# Designing a nanobody against a heavy metal-binding domain

A lone tryptophan sits in a loop beside a patch of β-strands on our target, a heavy metal-binding domain-containing protein from Hyphomicrobiales. The binder is a nanobody that spans both loops and strands. All structures and binding outcomes here are computed from models of the complex, not measured.

Target: MLVSSNHEIQGSRVVREIGRISAATGWGGVASASSEELRAQALRRLIAKAQDYEADAIVDVDYSVDGIKSCDLSACDLKRVIVSGVAVRLARG

Starting nanobody: EVQLVESGGGLVQAGESLRLSCAASGSTDGINSMGWYRQPPGKQREGVAAIDDDGNPPYAESVKGRFAISKANAKNTVYLQMNSLRPEDTAVYYCKVGRYTREYWGQGTQVTVSS

Modelled complex:
């Protein structure tokens, strides 16, 4: 599965746009995983969705963080990472 | 674009209840979370509750047991049931909707709780 933050994949031509998809991590405490780990989890879930749609690539990949305080202590934030992208088919050539 | 329409705010006495509603319209495909935030007078905006399809809704500690978030997916509407209201719950309450990686905010509705 090819993944890009850009609209296009170098060396390939998009022939079909399947659609925009998104995935997210679950809500978790800030001490449980790093930003990089959460982004990786979210991306793995996005790739699994793209594979279910038989996509060749995901373009326009973008991340955001969603957060809420769940307790009175400042260290008790709940966060999740969201990722989105456009699942596409690529040409042979 | 997503348009948000909030309702249900007002002036109540301590111990009473209010229910806030927020309806999303427009481009509602890809909505992945809905939630409520509030800004008390002279304070920063803080999260109150959020809801998605995957797990138990998280709540701010100060509202647990008193507030309940729910949603009606067919209507793209999120609700906040606020019971046992206290003067410290006085704030402008904002609806937030996440669609893909974008977030959209309502205009806010005032909730005032008098003692």
């Amino acid at each position: 599965m090819l993944v890009s933050s850009n609209h296009e994949i170098q060396g390939s031509r998009v022939v079909r746009e399947i659609g925009r998809i998104s995935a997210a991590t679950g809500w978790g405490g800030v001490a449980s995983a790093s930003s990089e780990e959460l982004r990786a989890q979210a991306l793995r879930r996005l790739i699994a969705k793209a594979q279910d749609y038989e996509a060749d690539a995901i373009v326009d990949v973008d991340y955001s963080v969603d957060g809420i305080k769940s307790c009175d202590l400042s260290a008790c934030d709940l966060k999740r990472v969201i990722v989105s992208g456009v699942a596409v088919r690529l040409a042979r050539g | 674009e997503v348009q948000l329409v909030e309702s249900g705010g007002g002036l109540v006495q301590a111990g009473e209840s209010l229910r806030l509603s927020c309806a999303a319209s427009g481009s509602t495909d890809g909505i992945n979370s809905m939630g409520w935030y509030r800004q008390p007078p002279g304070k920063q905006r803080e999260g109150v509750a959020a809801i998605d399809d995957d797990g138990n809704p998280p709540y701010a500690e100060s509202v647990k047991g008193r507030f309940a978030i729910s949603k009606a997916n067919a209507k793209n509407t999120v609700y906040l049931q606020m019971n046992s209201l206290r003067p410290e719950d006085t704030a402008v309450y904002y609806c937030k909707v996440g669609r893909y990686t974008r977030e959209y905010w309502g205009q806010g509705t005032q909730v005032t709780v008098s003692s």

Numbering runs sequentially along each chain, without an antibody scheme. At the start, the binder's CDR2 lies against that tryptophan, target W27, while CDR1 reaches target D66 and R80, and CDR3 rests on the strands. Each trial edits the best design so far, called the reference, and is compared with it. Edited positions always belong to the binder.

## Trial 1: G98I

G98, in CDR3, makes no lasting contact with the target. With isoleucine here, predicted affinity rises. I98 packs against target D66 and I82, and binder N32 gains a hydrogen bond to target S22. The branched hydrocarbon probably fills space that glycine leaves empty. G98I enters the reference.

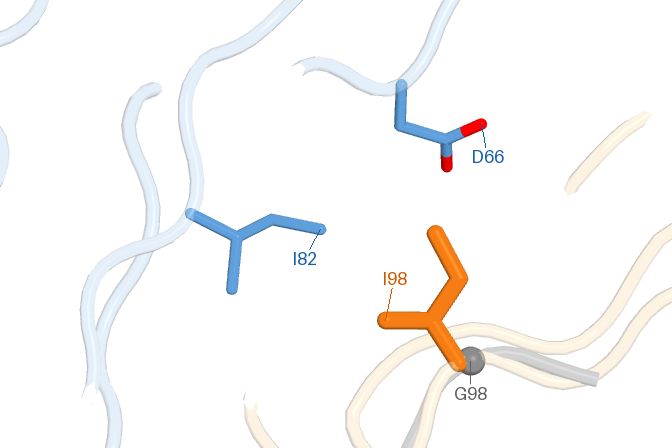
G98I near target D66 and I82, with the old side chain gray, the new one orange and target residues blue. In every panel, a dashed line is a polar contact in that particular model; the text counts only contacts that most of the models share.

## Trial 2: Y100L

Y100, also in CDR3, lies against target R20, I21 and S84. Leucine is predicted to impair binding, and the model cannot place the variant reliably. A flat ring may cover this strand surface better than a shorter, branched chain. Tyrosine stays.

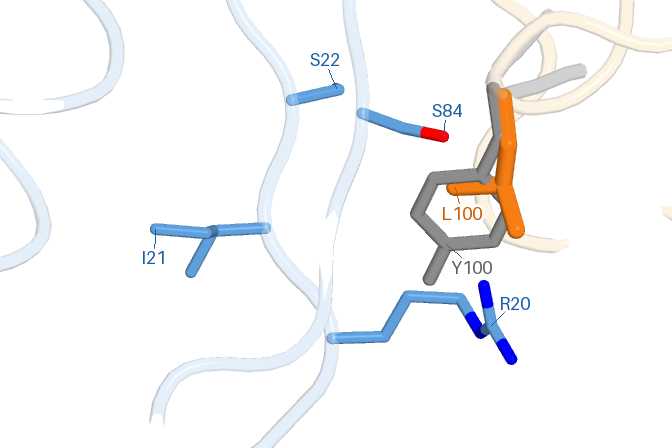
Y100L with target R20, I21, S22 and S84.

## Trial 3: Y100D

Aspartate now replaces the tyrosine that touches target R20, I21 and S84. Predicted affinity falls. D100 still meets R20 and S84, but loses I21 and forms no salt bridge with the arginine. A complementary charge apparently cannot make up for the ring, so the edit is dropped.

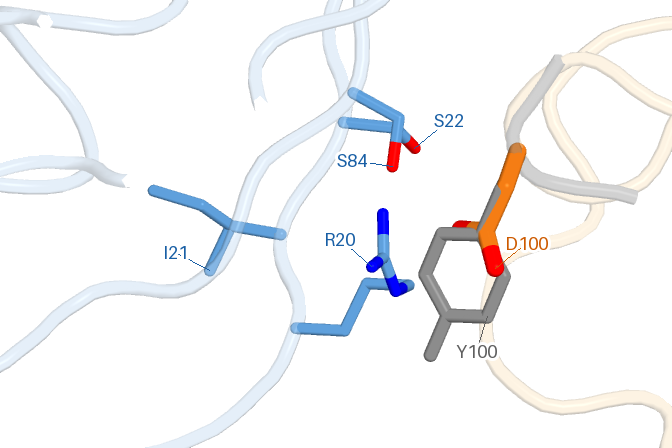
Y100D beside target R20, I21, S22 and S84.

## Trial 4: Y100R

Arginine takes the place of Y100 and its packing on target R20, I21 and S84. The variant is expected to be a much weaker binder, and it has no dependable modelled position. Removing the ring while bringing a positive charge near R20 plausibly costs twice. The reference is unchanged.

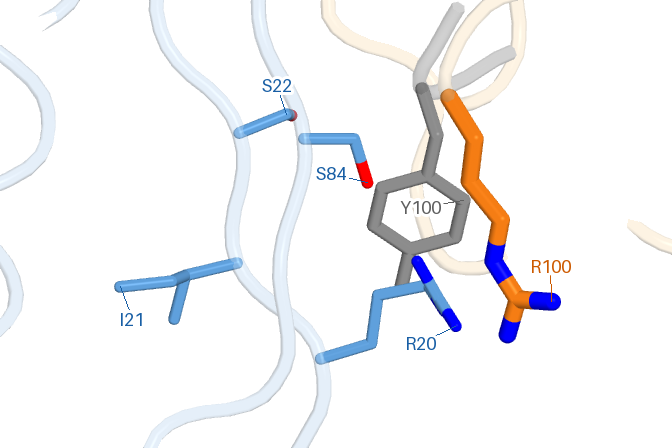
Y100R and target residues R20, I21, S22 and S84.

## Trial 5: G30S/N32S/A50S

In CDR1, G30 has no stable contact, whereas N32 hydrogen-bonds to target S22, bonds through its backbone to R80 and packs on I82. A50, in CDR2, touches target W27 and I68.

Together the serines are predicted to impair binding. S30 stays free, S32 only grazes R80, and S50 keeps both of alanine's partners. The loss of contacts at 32 or the added polarity at 50 could matter, but this trial cannot separate them. None is kept.

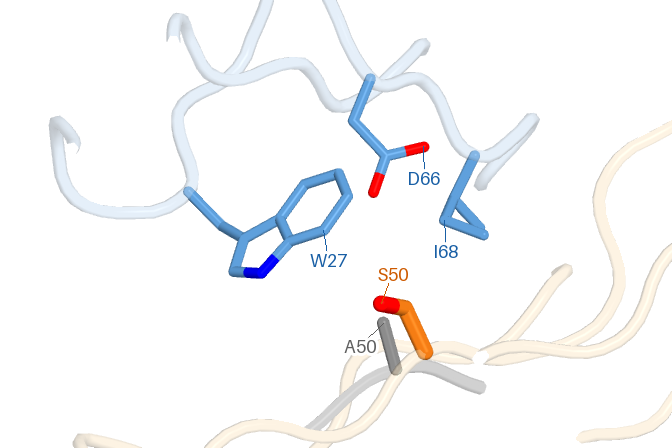
A50S with target W27, D66 and I68.

## Trial 6: N32G

This edit removes the side chain of N32, the residue linked to target S22, R80 and I82. Predicted affinity is essentially unchanged. G32 merely brushes R80, so the contacts do not explain the result: visible interactions need not bring a net gain. The reference retains asparagine.

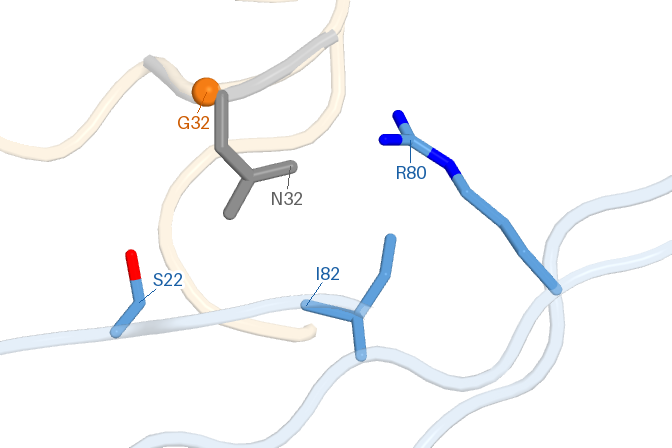
N32G near target S22, R80 and I82.

## Trial 7: P58N

P58, in CDR2, rests against target W27 and I68. Asparagine is predicted to improve binding. N58 keeps both partners, adds packing on target L78 and hydrogen-bonds to its backbone. Binder N56 gains a backbone hydrogen bond to W27, while binder D52 loses its salt bridge to target R80. Replacing rigid proline with a hydrogen-bonding residue may let CDR2 settle against the target's loops. P58N is carried forward.

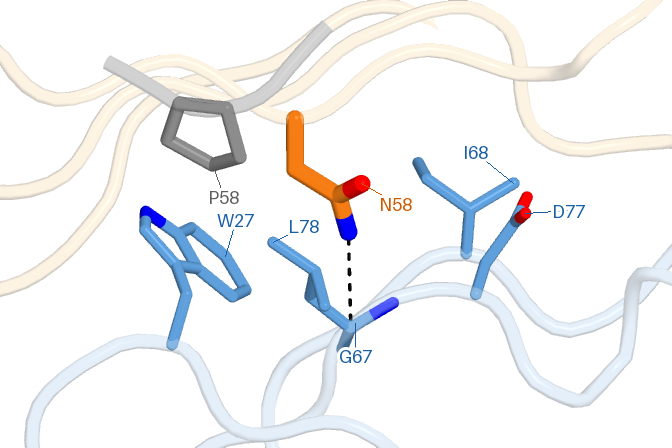
P58N among target W27, G67, I68, D77 and L78.

## Trial 8: A50R

The methyl group of A50 touches target W27 and I68. With arginine, predicted affinity falls sharply, and no trustworthy complex emerges. A long, charged side chain probably cannot fit this hydrophobic spot near target R80. Alanine stays.

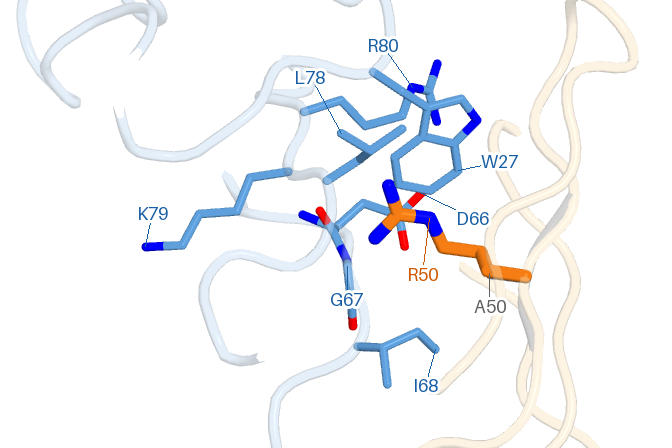
A50R laid onto the earlier design's pose, with target residues including W27, I68 and R80.

## Trial 9: Y59E

Y59, in CDR2, has no persistent target contact. Glutamate leaves predicted affinity about where it was. E59 only skims target I68, which suggests that this position is peripheral. The edit is not adopted.

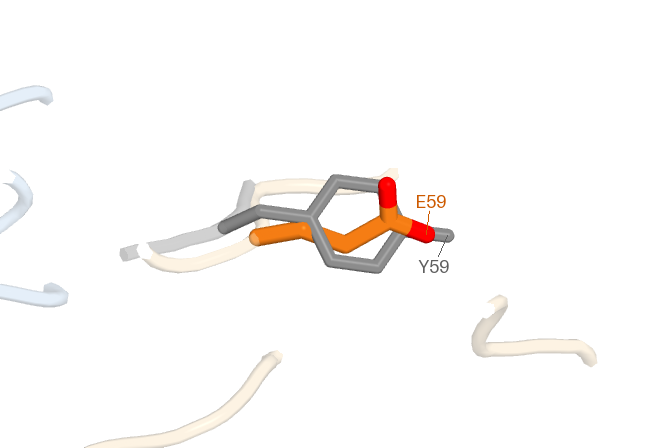
Y59E, with no target residue close enough to be drawn.

## Trial 10: A50V

Valine replaces the alanine lying against target W27 and I68. This variant is expected to be a stronger binder. V50 has the same partners, although binder N58 loses its hydrogen bond to target L78. Two extra methyl groups likely fill the space more snugly, without arginine's length or charge. A50V joins the reference.

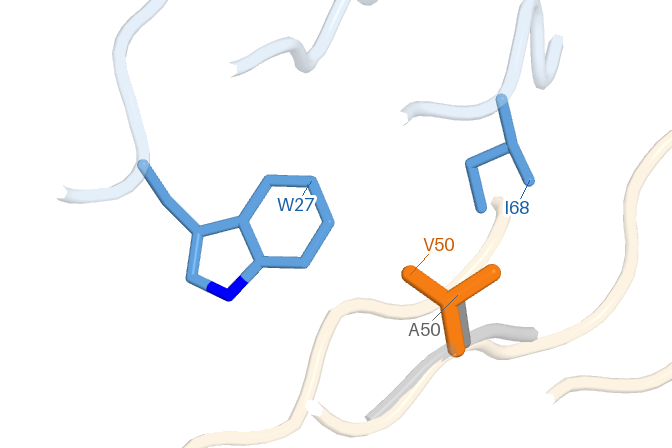
A50V next to target W27 and I68.

## Trial 11: D54E/Y59T/Y100W

In CDR2, D54 makes no regular contact and Y59 now lightly touches target I68 and L78. Y100 at this stage covers target R20, I21, S22 and S84.

Predicted affinity rises. E54 remains free, T59 just brushes I68, and W100 packs on R20, I21 and S22. Binder N58 also gains packing on I68. The larger ring is a plausible contributor, but no variant isolates it. All three edits are kept.

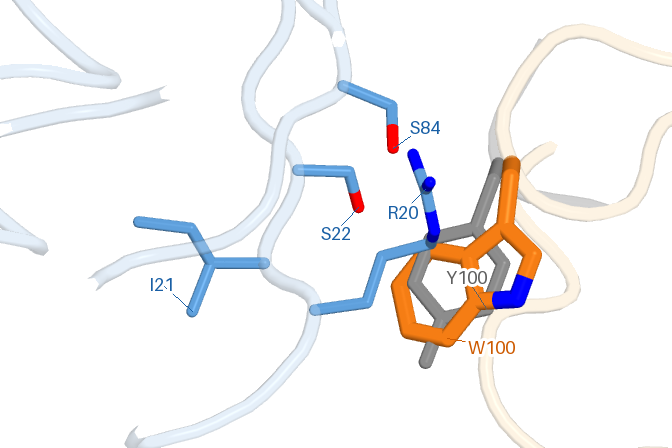
Y100W with target R20, I21, S22 and S84.

## Trial 12: V50K/D52Q/I98N

In the reference, V50 touches target W27, D52 in CDR2 packs on W27 and R80, and I98 meets D66 and I82. The combination is predicted to impair binding severely, and its placement on the target is uncertain. It makes two hydrophobic contact residues charged or polar and removes a negative charge beside R80. Any of these could be responsible, and all are discarded.

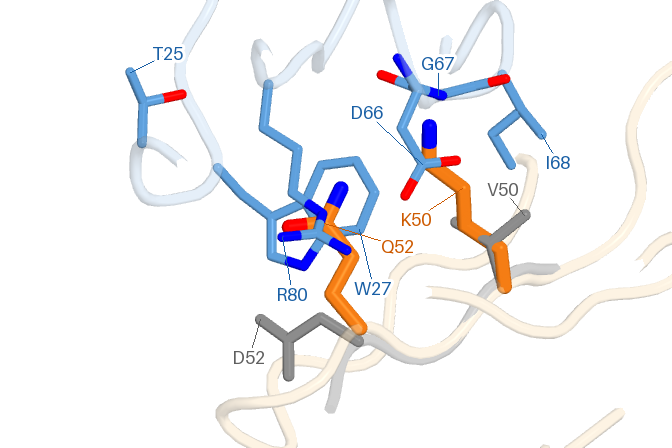
V50K and D52Q laid onto the earlier design's pose, with target residues including W27, I68 and R80.

## Trial 13: D52E

D52 sits against target W27 and R80, and glutamate offers the same charge on a longer arm. Predicted affinity falls. E52 keeps both contacts and adds a hydrogen bond to W27, but the binder's framework residue Y37 loses its packing on target I68. The extra length may nudge the interface out of its fit. Aspartate stays.

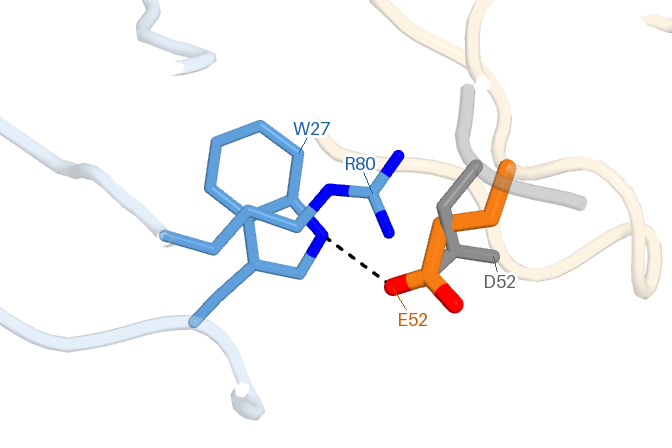
D52E beside target W27 and R80.

## Trial 14: I98M

I98 packs against target D66 and I82. The methionine variant is expected to be a weaker binder. M98 retains only I82, and binder N58 loses its packing on target I68, though binder D52 regains the salt bridge to R80. Compact, branched isoleucine seems to fill this space better than a flexible chain, and it is retained.

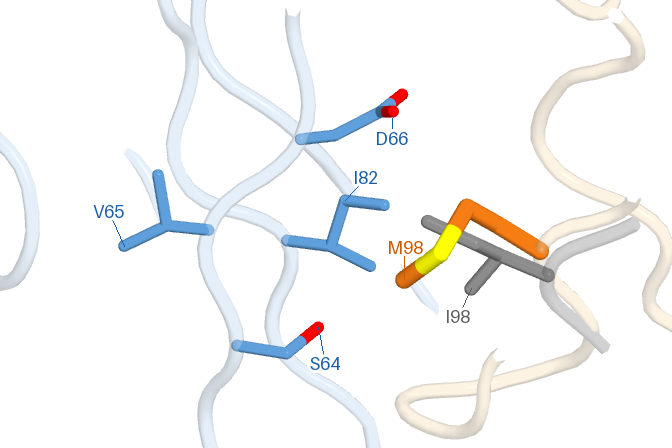
I98M near target S64, V65, D66 and I82.

## Trial 15: N32S

Serine alone now replaces N32, which contacts target S22, R80 and I82. The edit is predicted to impair binding. S32 keeps the backbone bond to R80 and the packing on I82, but loses the hydrogen bond to S22. That loss is an incomplete explanation, since glycine also lacked the bond and was neutral in an earlier reference. Asparagine stays.

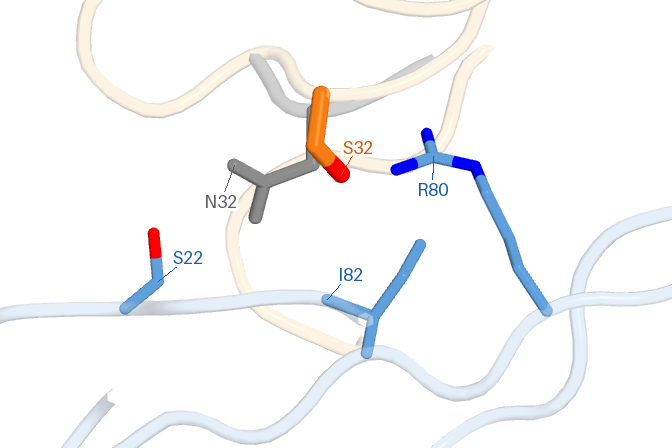
N32S with target S22, R80 and I82.

## Trial 16: N32F/D52H/I98F

Aromatic rings replace N32 (touching target S22, R80 and I82), D52 (touching W27 and R80) and I98 (touching D66 and I82). Predicted affinity falls steeply, and the model finds no convincing arrangement. Two phenylalanines may crowd each other around I82, and histidine removes the negative charge near R80, but the effects cannot be separated. The reference stands.

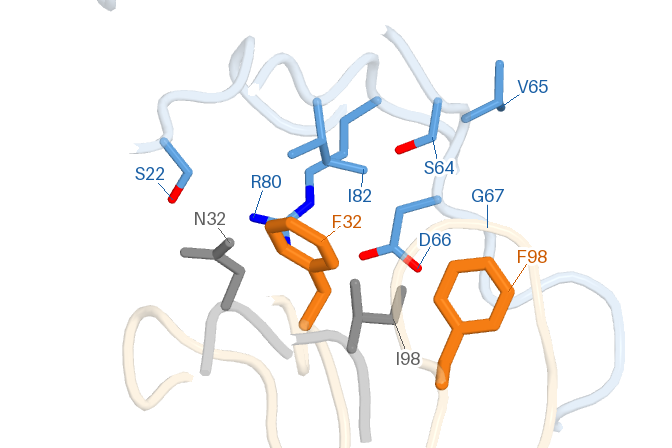
N32F and I98F with target residues including S22, D66, R80 and I82.

## What the target wants from a binder

The best design is the reference from trial 11, carrying A50V/D54E/P58N/Y59T/G98I/Y100W. Its interface is modelled with confidence, and it is expected to be a much stronger binder than the starting nanobody.

Final nanobody: EVQLVESGGGLVQAGESLRLSCAASGSTDGINSMGWYRQPPGKQREGVAVIDDEGNPNTAESVKGRFAISKANAKNTVYLQMNSLRPEDTAVYYCKVIRWTREYWGQGTQVTVSS

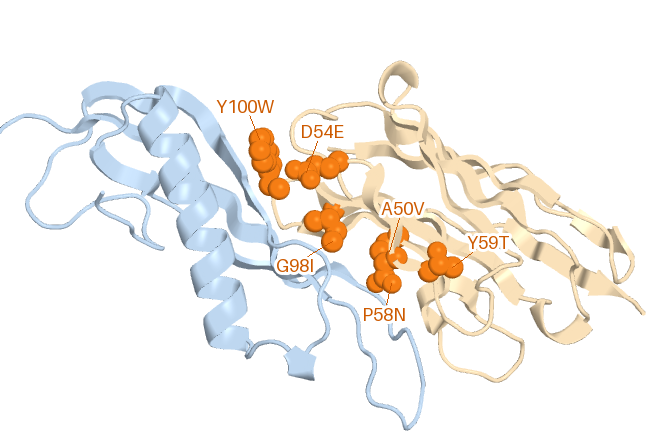
The final complex, with the target pale blue, the binder pale orange and side chains that differ from the start as orange spheres.

On the target's loops, the predictions favor a compact hydrophobic residue, valine, at binder position 50 against W27. They favor asparagine over proline at 58, which in the final model packs on W27, I68 and L78 and again bonds to the L78 backbone. Between W27 and R80, they prefer aspartate to glutamate at 52.

On the strands, the predictions favor branched isoleucine at 98 against target D66 and I82, and an aromatic ring at 100 over R20, I21 and S22. Asparagine is a sound choice at 32, though glycine was tolerated. Binder S33, Y37, D53 and T101 supply polar links to target D66, G67, R80 and D62 respectively, but were never varied. Binder positions 54 and 59 make little or no contact.

The predictions argue most strongly against arginine at 50 or 100. They also disfavor leucine or aspartate at 100, methionine at 98, serine at 32, and crowding several new rings around target R80 and I82. Overall, they favor side chains that fit the local shape, and an extra hydrogen bond or salt bridge does not guarantee a gain.